The target is a cupin type-2 domain-containing protein: MTDGTKNAQKGNDMSESAFDQTFPLGEPNDAYAQYFTGQSYNALLADGSVPVSNITFEPGCRNNWHIHHGTAGGGDQILLCTAGSGWYQADGEEAVSMEPGSAIRVPAGTKHWHGAKADSWFSHVAFITPGEGLRNEWLEPVSDDEYPTRQQNGQNA

The starting binder is a nanobody: QVQLVESGGGLVQAGGSLKVSCAASGRTISSFNVAWFRQAPGKEREFVSGIRGDGSTEYADSVKGRFTISRDNTKNTVSLQMDSLKPEDTAVYYCAAIPPFYWDITYPDQLPYWGQGTQVTVSS

The site combines target strand residues, including Leu44, His68, Ile128, Arg135 and Asn136, with loops around Ala31, Asp47, Pro51 and Leu134. The nanobody meets it mainly through its CDR3 loop. Residues are numbered sequentially along each chain, without an antibody numbering scheme. All structures and binding effects here are computed rather than measured, and may be mistaken.

## Step 1: positions 98 and 109

Q: The binder takes proline in place of Ile98, which grazes target Tyr32, and glycine in place of Asp109, which forms a salt bridge with target Arg135. Which is predicted to bind more tightly, this variant or the starting design?

A: The starting design, by far. The variant has no reliable pose. Losing the salt bridge or changing the loop's flexibility could each be responsible.

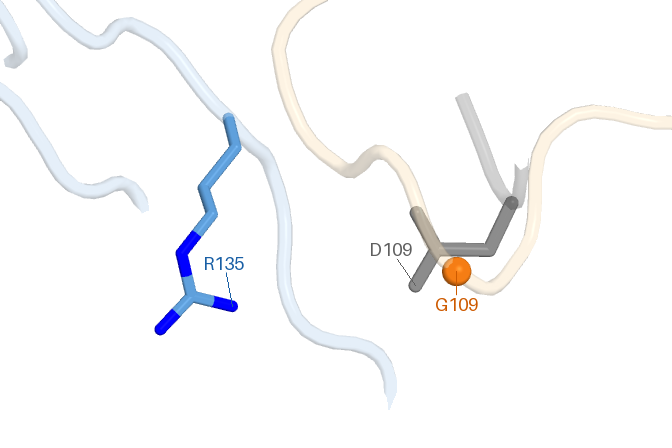
Glycine in place of Asp109 beside target Arg135, with the old side chain gray, the new residue orange and the target blue. Only one of the repeated predictions is pictured each time, with dashes for its possible hydrogen bonds; the description keeps to bonds found in a majority of the models.

## Step 2: positions 102 and 107

Q: Methionine goes in place of Tyr102, which rests on target Pro51 and Ile128, and isoleucine in place of Tyr107, which lies against target Arg135. Does this weaken predicted binding?

A: No, it strengthens it, and this becomes the best design so far. Met102 keeps both contacts and adds target Val50, Pro130 and Leu134, while Ile107 still meets Arg135. A flexible nonpolar chain may suit this hydrophobic patch, though neither mutation is tested alone.

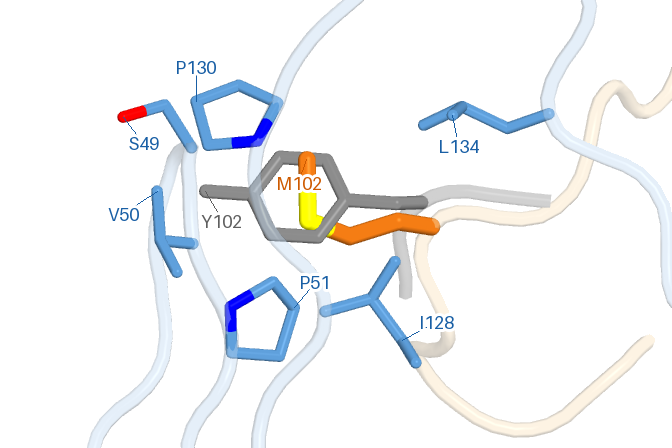
Methionine in place of Tyr102, with target Val50, Pro51, Ile128, Pro130 and Leu134.

## Step 3: positions 103 and 107

Q: Next comes leucine in place of Trp103, which touches target His68, Ile128, Leu134, Arg135 and Asn136, with tyrosine back in place of Ile107, against target Arg135. Is predicted binding up, down or flat?

A: Up, and both mutations carry forward. Leu103 touches only target Leu134, and Tyr107 meets Gly133 and Arg135. Binder Phe101 trades target Tyr32 for Ile128, and binder Pro100 gains target Pro51. Removing the bulky tryptophan may let its neighbours settle in, but the restored tyrosine could also contribute.

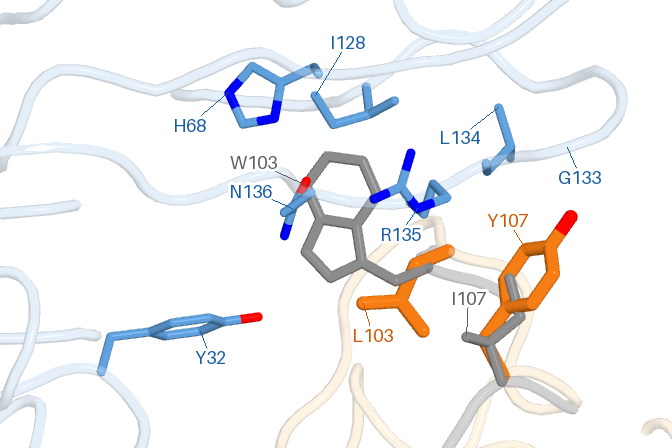
Leucine in place of Trp103 and tyrosine in place of Ile107, with target His68, Ile128 and Gly133 to Asn136.

## Step 4: positions 103 and 107

Q: What is the verdict on isoleucine in place of Leu103, which touches target Leu134, plus tryptophan in place of Tyr107, which touches target Gly133 and Arg135?

A: Neutral: predicted binding is about the same, so neither is kept. Ile103 shifts to target Arg135, Trp107 keeps the tyrosine's partners, and binder Pro100 gains target Asp47. Both swaps preserve the general chemistry, which probably explains the tie.

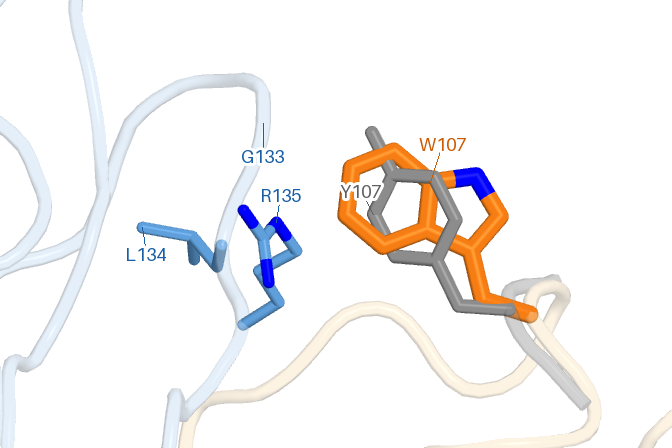
Tryptophan in place of Tyr107, with target Gly133, Leu134 and Arg135.

## Step 5: position 107

Q: With arginine in place of Tyr107, which lies on target Gly133 and Arg135, does the variant or the best design so far have the tighter predicted binding?

A: They look equivalent, and tyrosine stays. Arg107 lies against target Arg135, bringing two positive charges close, and binder Pro100 gains target Asp47. Arginines can stack, which may offset the repulsion.

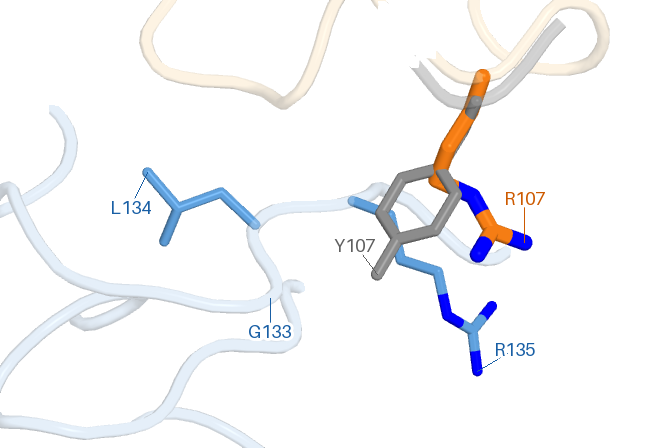
Arginine in place of Tyr107, with target Gly133, Leu134 and Arg135.

## Step 6: positions 103 and 107

Q: Aspartate goes in place of Leu103, which touches target Leu134, and leucine in place of Tyr107, on target Gly133 and Arg135. Is the result predicted to be a weaker binder?

A: Yes, and it is set aside. Asp103 finds no lasting partner, and Leu107 keeps only Arg135. Binder Asp104 loses its backbone hydrogen bond with target Leu134, and binder Met102 loses target Pro51. Since position 107 tolerates varied side chains, a charge beside the hydrophobic patch is the likelier cause, though it is not isolated.

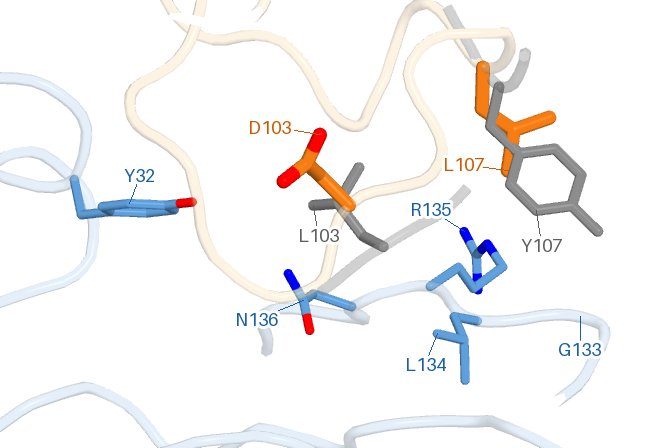
Leucine in place of Tyr107 and aspartate in place of Leu103, with target Gly133 to Asn136.

## Step 7: position 53

Q: In CDR2, Gly53 only brushes target Asp47. With phenylalanine in its place, does predicted binding rise, fall or hold?

A: It falls, so glycine stays. Phe53 packs against target Leu44 and Asp47, but binder Pro100 loses target Pro51, binder Phe101 moves from target Ile128 to Tyr32, and binder Arg27 loses target Glu27. The ring seems to gain its contacts by displacing better ones.

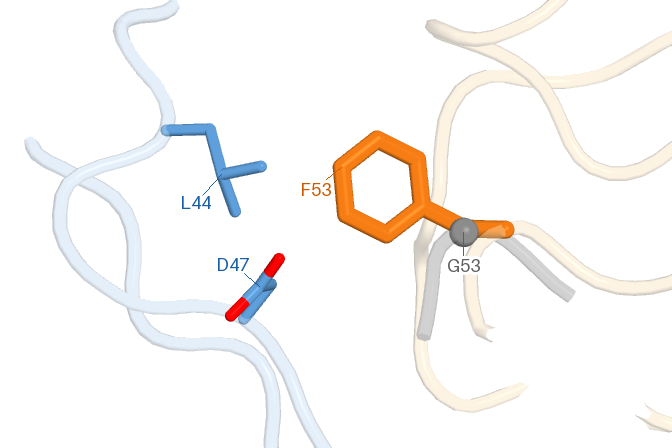
Phenylalanine in place of Gly53, with target Leu44 and Asp47.

## Step 8: position 111

Q: What is the verdict on tyrosine in place of Leu111, a CDR3 residue with no consistent target contact?

A: Favourable: predicted binding improves, making this the best design so far. Tyr111 has no consistent contact either, but binder Asp54 gains a backbone hydrogen bond to target Asp47. Binder Pro100 also reaches Asp47, and binder Tyr107 reaches target Leu134. The effect is presumably indirect, perhaps through support of the loop's shape.

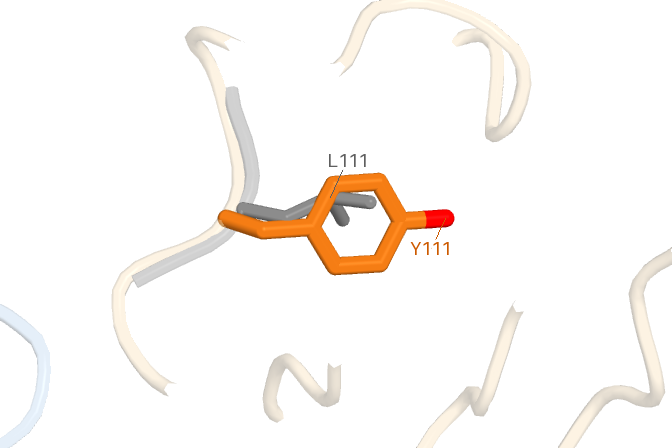
Tyrosine in place of Leu111, with no target residue near enough to draw.

## Step 9: positions 101 and 112

Q: A variant has tryptophan in place of Phe101, which packs against target His68 and Ile128, and arginine in place of Pro112, which rests on target Ala31. How does its predicted binding compare with the best design so far?

A: It is much weaker, with no dependable pose, and is dropped. The larger ring may not fit, or the loop may need proline's rigidity; the pair cannot separate these.

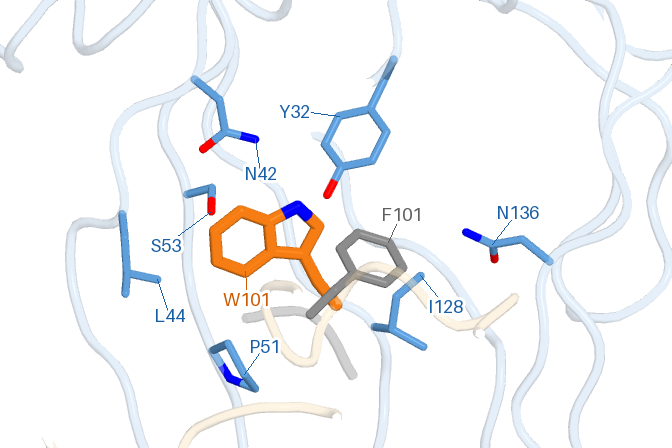
Tryptophan in place of Phe101, with target residues including Tyr32, Pro51 and Ile128.

## Step 10: positions 107 and 113

Q: Aspartate goes in place of Tyr107, on target Gly133, Leu134 and Arg135, and proline in place of Tyr113, which touches target Ala31 and hydrogen bonds to its backbone. Does predicted binding suffer?

A: Yes, severely, and neither is kept. No convincing pose emerges. Proline cannot donate that hydrogen bond and may bend the loop, while aspartate offers little packing surface. Either could be the cause.

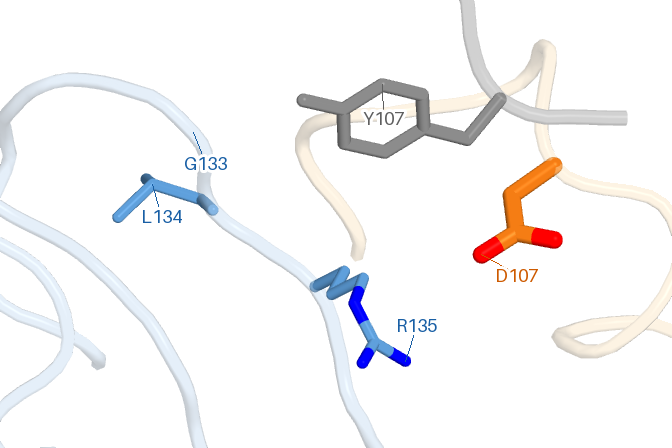
Aspartate in place of Tyr107, with target Gly133, Leu134 and Arg135.

## Step 11: position 101

Q: Up, down or flat: what is predicted for tyrosine in place of Phe101, which sits against target His68 and Ile128?

A: Down, so phenylalanine stays. Tyr101 lies against target Tyr32 and Asn42 instead. Binder Gln1 loses its backbone hydrogen bond to target Asp30, and binder Gln110 loses packing on target Asn136. The added hydroxyl may be too polar or too long for this spot.

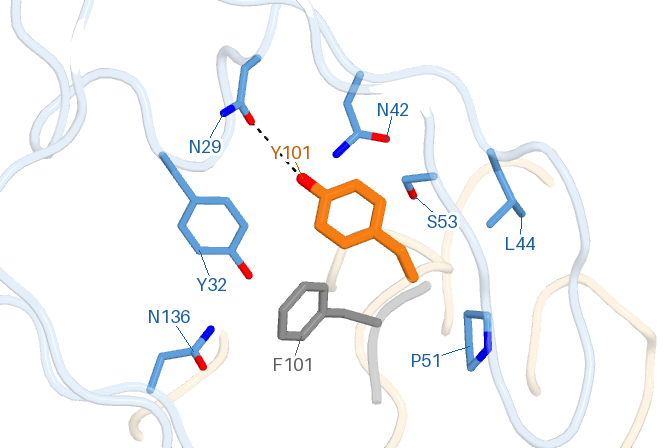
Tyrosine in place of Phe101, with target residues including Tyr32 and Asn42.

## Step 12: position 102

Q: Met102 covers target Val50, Pro51, Ile128, Pro130 and Leu134. What is the verdict on leucine in its place?

A: Predicted binding is essentially unchanged, and methionine is retained. Leu102 keeps every partner except Val50, while binder Tyr107 loses target Leu134. The patch appears to accept either aliphatic side chain.

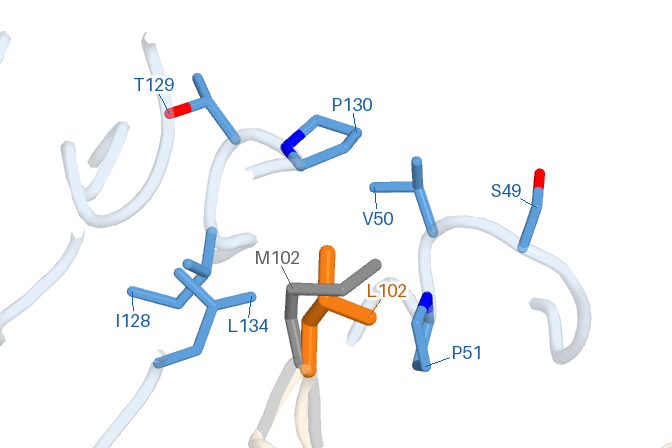
Leucine in place of Met102, with target Val50, Pro51, Ile128, Pro130 and Leu134.

## Step 13: positions 53 and 112

Q: Alanine goes in place of Gly53, which skims target Asp47, and glutamate in place of Pro112, on target Ala31. Which has the tighter predicted binding, this variant or the best design so far?

A: The best design so far, by a wide margin. Ala53 still skims Asp47, and Glu112 keeps Ala31 and adds a hydrogen bond to target Gln34. Binder Pro100 loses target Asp47, and binder Met102 loses target Pro51. These small shifts hardly explain so large a drop; losing glycine's freedom or proline's rigidity might.

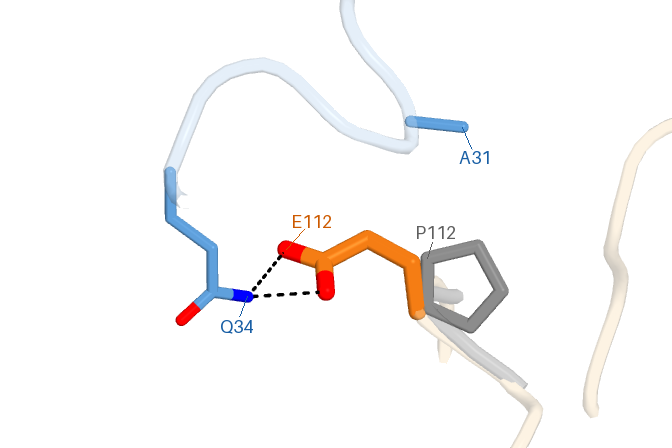
Glutamate in place of Pro112, with target Ala31 and Gln34.

## Step 14: position 54

Q: Asp54 in CDR2 makes a backbone hydrogen bond to target Asp47 and touches target Gly48. Does glutamate in its place weaken predicted binding?

A: No, the two look equivalent, and aspartate stays. Glu54 keeps both interactions and adds packing on Asp47. A bond made through the backbone probably depends little on side-chain length.

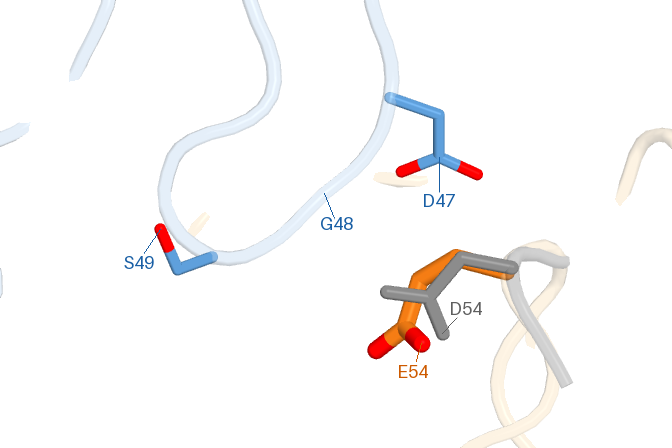
Glutamate in place of Asp54, with target Asp47, Gly48 and Ser49.

## Step 15: position 101

Q: With leucine in place of Phe101, which touches target His68 and Ile128, is predicted binding up, down or flat?

A: Flat, so phenylalanine remains. Leu101 gives up both contacts and rests on target Tyr32. Tyrosine loses the same contacts and fares worse, which suggests that a nonpolar side chain of moderate size matters more than its exact partners.

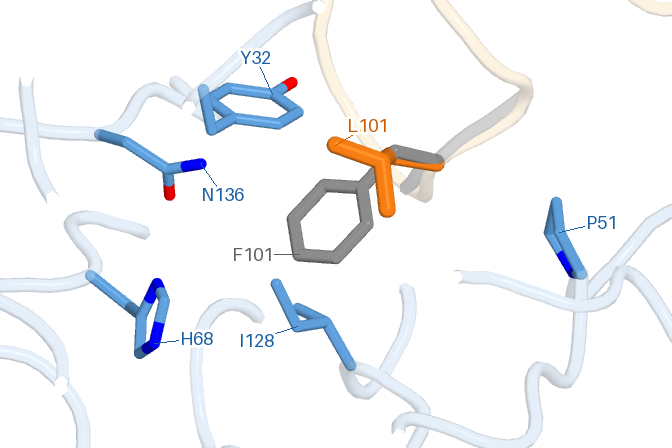
Leucine in place of Phe101, with target residues including Tyr32, His68 and Ile128.

## Step 16: positions 104 and 112

Q: What is the verdict on threonine in place of Asp104, whose backbone hydrogen bonds with that of target Leu134, plus aspartate in place of Pro112, on target Ala31?

A: Strongly unfavourable for predicted binding, so both are dropped. The binder adopts a different pose, with Thr104 touching target Pro51 and hydrogen bonding to the backbone of target Gly48, and Asp112 lacking a lasting partner. Every variant without Pro112 fares far worse, which casts suspicion on its loss, but each carries a second mutation.

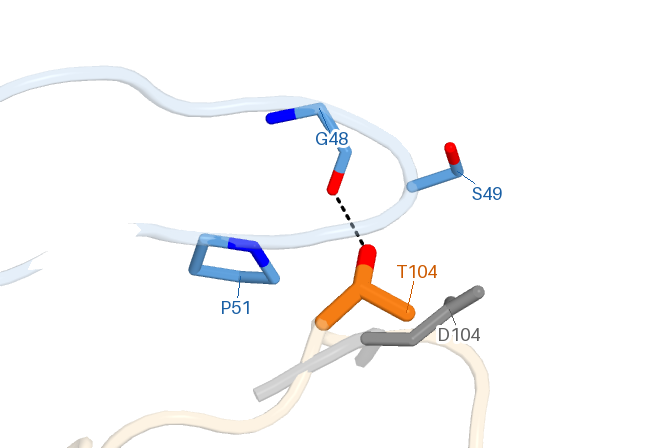
Threonine in place of Asp104, with target Gly48, Ser49 and Pro51 and the old binder laid onto the new pose.

## The resulting design

The best design overall comes from step 8, with methionine in place of Tyr102, leucine in place of Trp103 and tyrosine in place of Leu111. It has a confidently modelled interface and is predicted to bind far better than the start.

Its sequence is: QVQLVESGGGLVQAGGSLKVSCAASGRTISSFNVAWFRQAPGKEREFVSGIRGDGSTEYADSVKGRFTISRDNTKNTVSLQMDSLKPEDTAVYYCAAIPPFMLDITYPDQYPYWGQGTQVTVSS

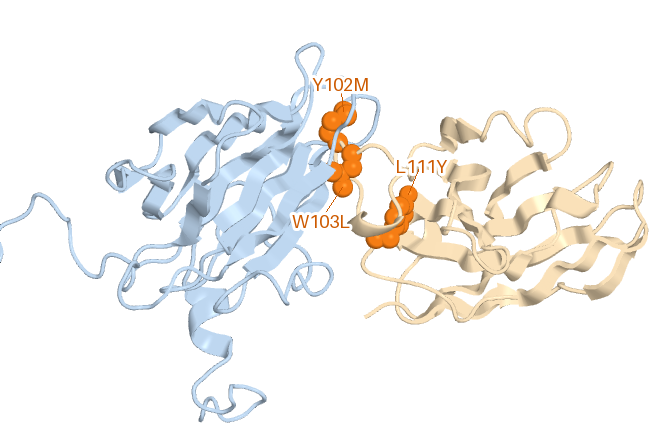
The whole final complex, with the target pale blue, the binder pale orange and side chains that differ from the start as orange spheres.

## What this target wants

The predictions favor a nonpolar CDR3 stretch: Pro100 on target Leu44, Asp47 and Pro51; phenylalanine or leucine at 101; methionine or leucine at 102, over the target's Pro51, Ile128, Pro130 and Leu134; and a medium aliphatic side chain at 103.

Around target Arg135, the favored design keeps the salt bridge from binder Asp109 and packing from position 107, where tyrosine, tryptophan and arginine all serve. Binder Asp104 and Gln110 hydrogen bond to the target backbone at Leu134 and Asn136. Binder Pro112 and Tyr113 hold target Ala31, either acidic residue works at binder position 54, and tyrosine at 111 seems to help indirectly.

The predictions argue against phenylalanine at 53 and tyrosine at 101. On the weaker evidence of paired mutations, they also discourage aspartate at 103, proline at 98 or 113, and replacing Asp109 or Pro112. New contacts alone are a poor guide, since predicted binding here seems to depend on how the whole loop sits.